# Substitutions in a minibinder against 5-carboxymethyl-2-hydroxymuconate isomerase

Target, the bacterial isomerase: MPHLILEGPTDFSSAVTGIHTEARRWGRAVLKTEGWWSRSDAGALLFEGVIVEFSRALHPLALVAPHHGDTSVRLWPYIDIERTHAVQRWLALIAADLQNGGAGVLKKTNIPDEILHGLEFKKGHVLSSGVRRPYA

Starting binder: MKKELVIKALKIIFEAGNEKFSGTFIPAKGANIKSMAKRLKKVAQKMPGLSKEDKKEFAKIVK

Modelled complex:
């Protein structure tokens, strides 16, 4: 399951100020965050996405929620869609946008480095010198 | 489909997922009620752990 872990708890009211809702291109794909839902009790977010590639649209959901003192950004597993590189890139864009709104540094992810290429992440500062993986 | 019904459907599936909190997802910026309802149709077919009563109520909502 594609996911990213951001260090520490997240203030979601602040973090959503960093979300970009305009369509963004990545190669042949168009990636768009259409909007989100907020959970009233725990400060979780549910993001609606549209991914267009090869004249085909995918409609993922991403759940952002607390995870053992950290913040998880993950593809919601019960939507049966193909987990393409473009869908994974969209998930990574959500994480980067949340950082622009104050979410913590990227602690870990299972998204391949080639999909992350060109995204500006604040990675763990202790690990940022030479441990960042800006692989092409 | 009415906003309140989509909110209820989301609550059903997240409580069935053994969430520790009984929170409710409420639409925020750019949320699309019709689009979410369409996505939720596909969820009901895939989600284990829904009770028979919850599946019936969920299916009525997203019909």
């Amino acid at each position: 399951m594609p996911h990213l872990i951001l260090e520490g708890p997240t203030d979601f009211s602040s973090a959503v100020t960093g979300i970009h809702t305009e369509a963004r291109r990545w190669g042949r794909a168009v990636l768009k965050t259409e909007g989100w839902w907020s959970r009233s009790d725990a400060g979780a977010l549910l993001f609606e996405g549209v991914i267009v590639e090869f004249s085909r649209a995918l409609h993922p959901l991403a759940l952002v929620a607390p995870h053992h003192g950290d913040t998880s950004v993950r593809l919601w597993p019960y939507i049966d869609i193909e987990r393409t590189h473009a869908v994974q890139r969209w998930l990574a864009l959500i994480a980067a946008d949340l950082q622009n709104g104050g979410a913590g540094v990227l602690k870990k992810t299972n998204i391949p480095d080639e999909i992350l290429h060109g995204l500006e992440f604040k990675k763990g500062h202790v690990l940022s010198s030479g441990v960042r993986r800006p692989y092409a | 489909m009415k906003k309140e019904l989509v909110i209820k459907a989301l609550k059903i599936i997240f409580e069935a997922g053994n969430e520790k909190f009984s929170g409710t997802f409420i639409p925020a910026k750019g949320a699309n009620i019709k689009s979410m309802a369409k996505r939720l149709k596909k969820v009901a077919q895939k989600m284990p752990g829904l009770s028979k009563e919850d599946k019936k109520e969920f299916a009525k909502i997203v019909k």

The site is a sheet and nearby loops, including target Trp37, Leu46, Glu48, Trp76 and Tyr78. Binder residues 25–29 pair with a target strand, and two binder helices cover the sheet. All structures and outcomes here come from computation, not experiment.

## Design 1

What follows from changing binder Thr24 to Asp and Met36 to Phe?

Prediction: The pair is computed to be strongly unfavorable. Asp24 keeps the backbone bonds to target Ser40, and Phe36 adds target Leu46 to methionine's contacts. Binder Lys29, however, loses its backbone pairing with target Trp36, so the rigid ring may disturb the strand.

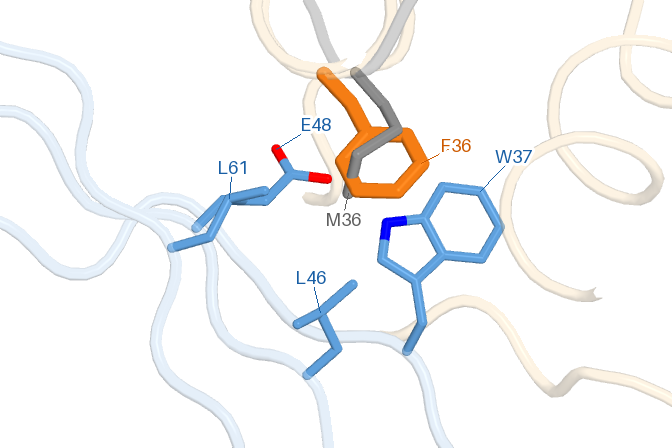
Binder Met36 (gray) to Phe (orange), with target Trp37, Leu46, Glu48 and Leu61 (blue). Throughout, dashed lines are the polar contacts of just the one model drawn; the text follows the consensus of the predictions, so the two can differ.

## Design 2

How do binder Phe21 to Lys and Phe25 to Asn fare?

Prediction: They are predicted to diminish binding greatly, and no reliable complex emerges. Phe21 only grazes the target, whereas Phe25 nestles against target Trp37, Ala44 and Leu46, making its loss the likelier cause.

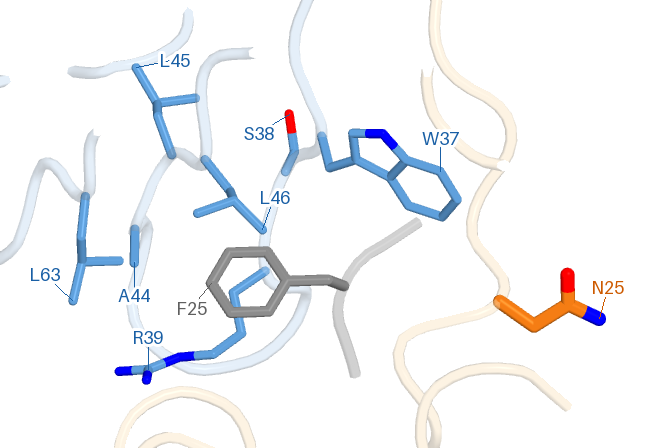
Binder Phe25 to Asn, overlaid on the earlier pose, near target Trp37, Ala44 and Leu46.

## Design 3

What about binder Phe25 to Gln, Gly30 to Tyr and Met36 to Tyr?

Prediction: This set is computed to be highly unfavorable. The binder cannot be placed with confidence. A polar residue again replaces Phe25, though crowding by either tyrosine could also contribute.

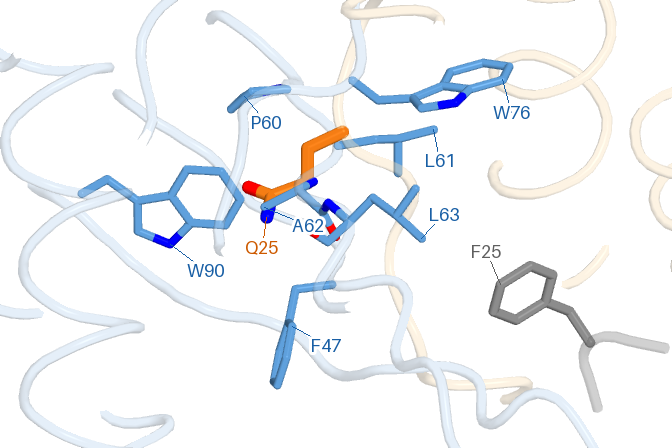
Binder Phe25 to Gln, overlaid on the earlier pose, with target Leu61, Leu63 and Trp76.

## Design 4

What is the effect of binder Phe14 to Met and Arg39 to Lys, one in each helix?

Prediction: The substitutions are predicted to boost binding and are carried forward. Met14 keeps target Leu46 and Trp76 but leaves Leu63. Lys39 gives up arginine's hydrogen bonds and its salt bridge to target Glu34, resting against His59, Leu61 and Ile79. Binder Leu10 now reaches target Leu46 and Trp76, suggesting that the first helix settles better.

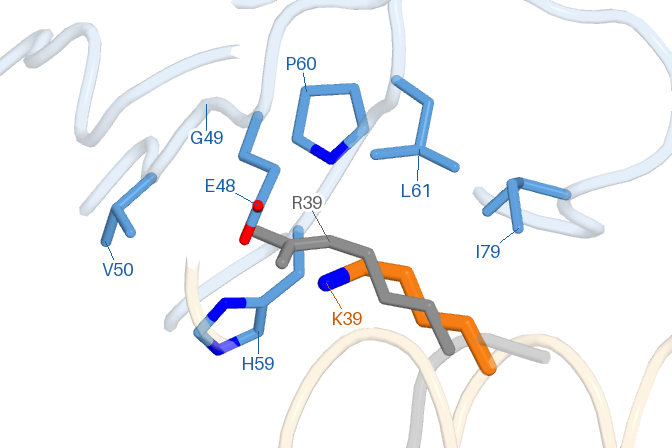
Binder Arg39 to Lys, with target Glu48, His59, Leu61 and Ile79.

## Design 5

How do binder Gly23 to Tyr, Ile26 to Asn and Asn32 to Thr affect the best design so far?

Prediction: They are computed to be very unfavorable. Tyr23 leans on target Arg39, but Asn26 switches backbone partner from target Ser38 to Trp36, and Thr32 loses the bond to target Glu48. The binder sits differently, apparently with its strand out of register.

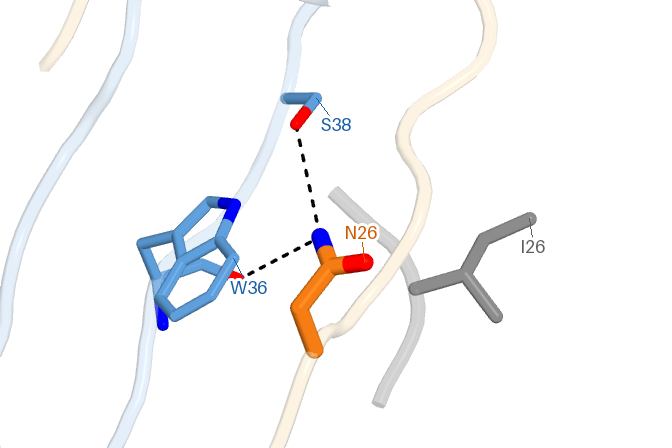
Binder Ile26 to Asn near target Trp36 and Ser38, with the old binder overlaid on the new pose.

## Design 6

What happens with binder Pro27 to Ile and Leu40 to Met?

Prediction: This pair is predicted to diminish binding sharply. The positions keep their respective target partners, Trp37 and Trp76. Yet binder Leu10 loses target Trp76 and binder Phe25 loses target Leu63, hinting at looser packing nearby.

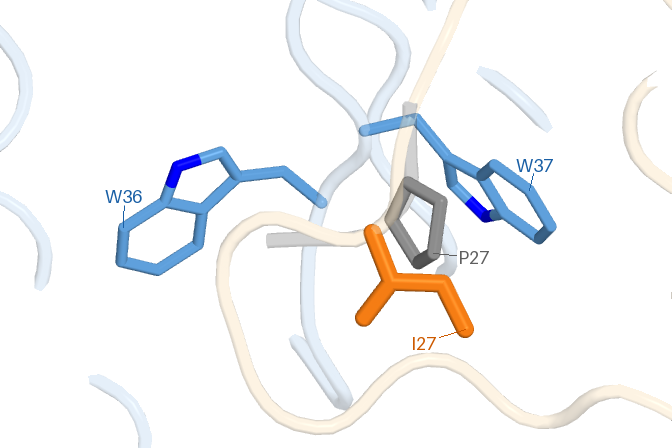
Binder Pro27 to Ile, beside target Trp36 and Trp37.

## Design 7

What do binder Pro27 to Tyr and Asn32 to Arg do?

Prediction: The result is computed to be strongly unfavorable. Arg32 gains a salt bridge to target Glu34, but Tyr27 only brushes target Trp37, where proline rests. The new charge pair seemingly cannot repay the lost packing.

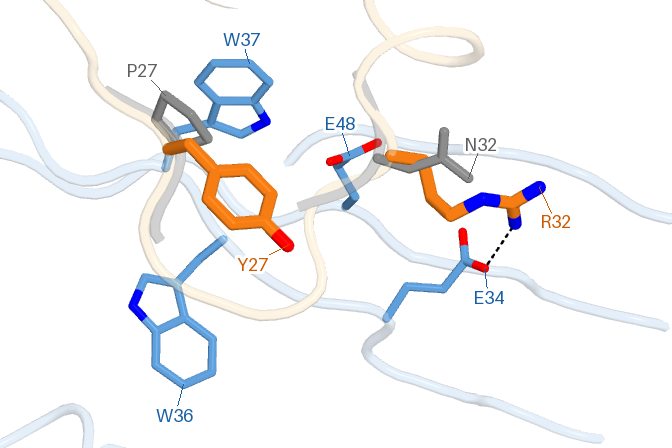
Binder Asn32 to Arg and Pro27 to Tyr, with target Glu34, Trp37 and Glu48.

## Design 8

How does the binder respond to Glu19 to Asp and Ile33 to Leu?

Prediction: Together they are computed to be favorable, and both stay. Glu19 has no stable partner, while the shorter Asp19 touches and hydrogen-bonds target Tyr78, plausibly anchoring the binder's loop. Leu33 keeps target Trp37, and binder Ile13 gains target Tyr78.

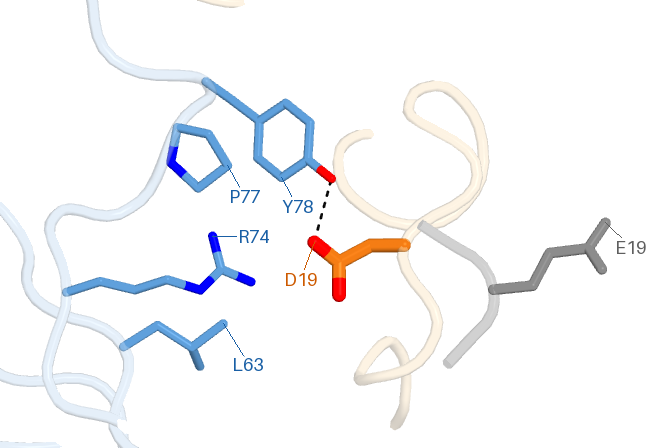
Binder Glu19 to Asp, with target Arg74 and Tyr78.

## Design 9

What comes of binder Pro27 to Leu, Ala28 to Ser and Leu33 to Phe?

Prediction: The trio is predicted to diminish binding greatly. Ser28 adds a hydrogen bond to the backbone of target Trp36, and Leu27 and Phe33 still meet target Trp37. Their bulk may explain why the binder shifts, its Val6 and Leu10 losing hydrophobic contacts.

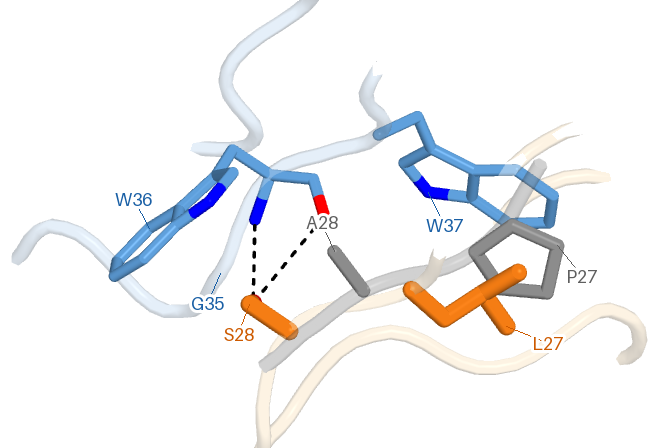
Binder Ala28 to Ser and Pro27 to Leu, along target Gly35, Trp36 and Trp37.

## Design 10

How do binder Phe21 to Met and Ile26 to Gln compare?

Prediction: They are computed to be unfavorable. In the best design so far, Phe21 lies against target Leu63, Ala65 and Pro66, a nonpolar patch that Met21 abandons. Gln26 preserves strand pairing but loses isoleucine's contact with target Ser40.

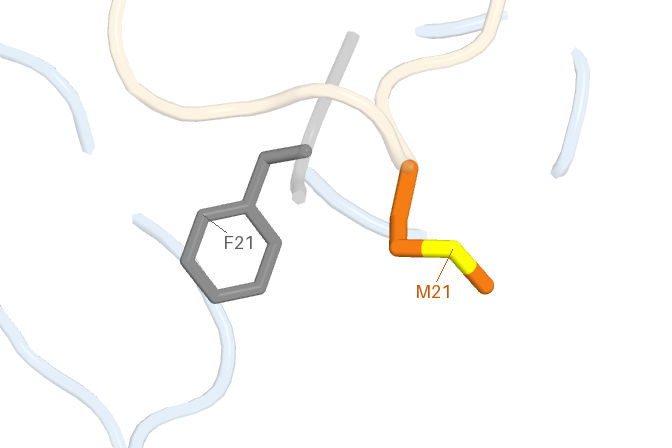
Binder Phe21 to Met, with the old binder overlaid on the new pose and no target residue near enough to draw.

## Design 11

What if the binder takes Phe21 to Tyr and Pro27 to Glu?

Prediction: These are predicted to diminish binding severely. Tyr21 leaves the nonpolar patch and rests on target Arg39. Glu27 trades packing on target Trp37 for backbone pairing with Ser38, and the binder shifts. A carboxylate probably suits that aromatic surface poorly.

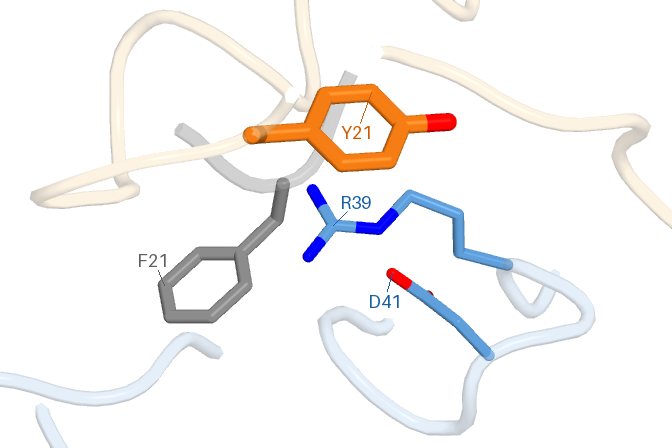
Binder Phe21 to Tyr near target Arg39 and Asp41, with the old binder overlaid on the new pose.

## Design 12

What results from Phe25 to Met and Ile26 to Tyr in the binder's strand?

Prediction: The combination is computed to be unfavorable. Met25 retains most of the ring's neighbors but not target Leu63, while Tyr26 matches isoleucine's contacts. Binder Asp19 and Phe21 lose hydrogen bonds to the target, so the cost may lie partly in their loop.

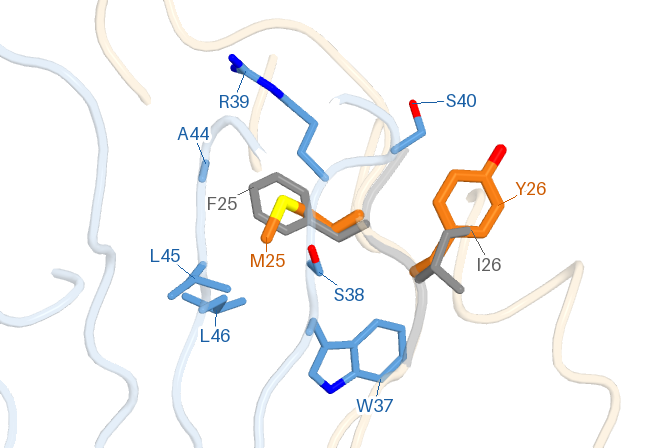
Binder Phe25 to Met and Ile26 to Tyr, with target Trp37, Ser38, Ser40 and Leu46.

## Design 13

How do binder Pro27 to Trp and Lys39 to Trp turn out?

Prediction: They are predicted to diminish binding steeply. Both keep their predecessors' target partners, so local contacts explain little. Farther away, binder Leu10 loses target Trp76, and binder Ile13 and Asp19 lose interactions with target Tyr78.

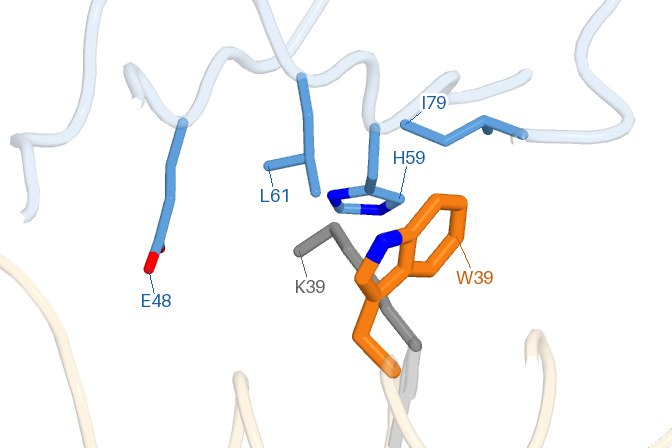
Binder Lys39 to Trp, with target Glu48, His59, Leu61 and Ile79.

## Design 14

What follows from binder Phe21 to His, Thr24 to Asn and Ser51 to Thr?

Prediction: These loop substitutions are predicted to boost binding, and all are kept. His21 holds the same nonpolar patch and adds a hydrogen bond to the backbone of target Pro66. Asn24 keeps its pairing with target Ser40, and position 51 still has no lasting contact. Binder Ser35 and Lys39 gain polar interactions with target Glu48, which may also help.

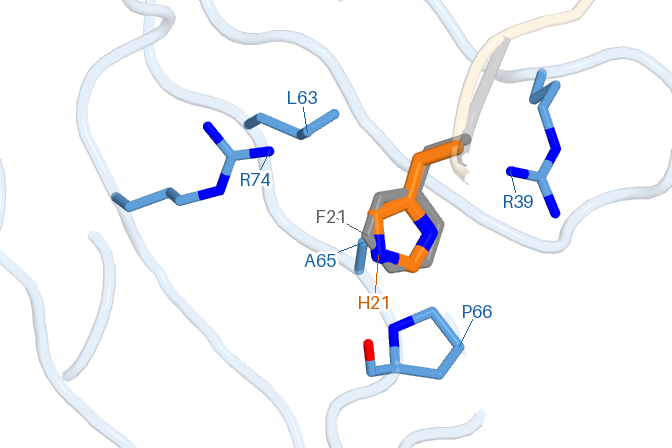
Binder Phe21 to His, with target Arg39, Leu63, Ala65 and Pro66.

## Design 15

What about binder His21 to Trp, Pro27 to Ile and Leu33 to Met?

Prediction: The set is computed to be highly unfavorable. Trp21, perhaps too large for histidine's place, touches only target Arg39, and binder Asp19 lets go of target Tyr78. Ile27 and Met33 remain against target Trp37.

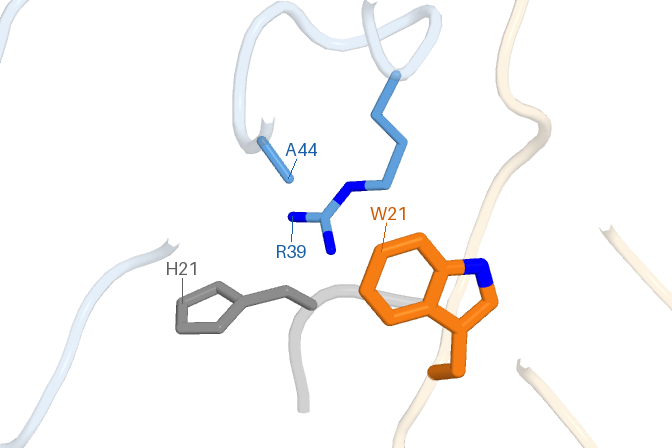
Binder His21 to Trp near target Arg39 and Ala44, with the old binder overlaid on the new pose.

## Design 16

What is the effect of binder Val6 to Ile and Lys29 to Arg?

Prediction: The pair is computed to be roughly neutral and is not kept. Ile6 still meets target Trp37. Arg29 stays paired with target Trp36 and adds a hydrogen bond to target Thr21, without evident net benefit.

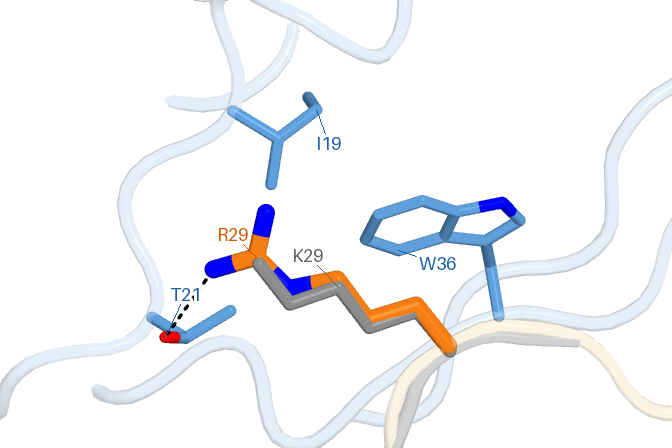
Binder Lys29 to Arg, with target Ile19, Thr21 and Trp36.

## What this target wants

Design 14 is the overall best, predicted to bind far better than the start. It carries Phe14 to Met, Glu19 to Asp, Phe21 to His, Thr24 to Asn, Ile33 to Leu, Arg39 to Lys and Ser51 to Thr.

Final binder: MKKELVIKALKIIMEAGNDKHSGNFIPAKGANLKSMAKKLKKVAQKMPGLTKEDKKEFAKIVK

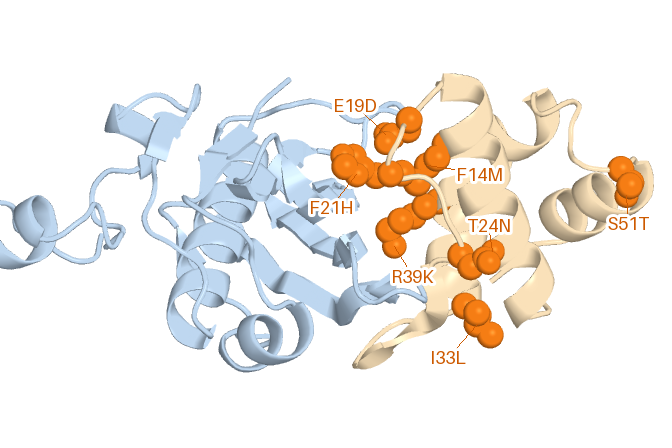
The final complex, with the target pale blue, the binder pale orange and substituted side chains as orange spheres.

Substitutions always come in groups here, so single-position preferences are inferences. The predictions favor a binder whose residues 24–29 pair with the backbone of target Trp36, Ser38 and Ser40. Binder Phe25 supplies a hydrophobic ring, and Pro27 a compact, rigid contact with target Trp37. Nonpolar side chains at binder positions 6, 10, 13, 14, 33, 36 and 40 cover the surface around target Trp37 and Trp76.

Around that core, the predictions favor binder Asp19 beside target Arg74 and Tyr78, a small hydrogen-bonding ring at binder position 21, and binder Ser35 and Lys39 facing target Glu48. They disfavor designs that replace binder Pro27, make position 25 polar, enlarge the ring at 21, or put aromatics at 33, 36 or 39, even when new contacts appear.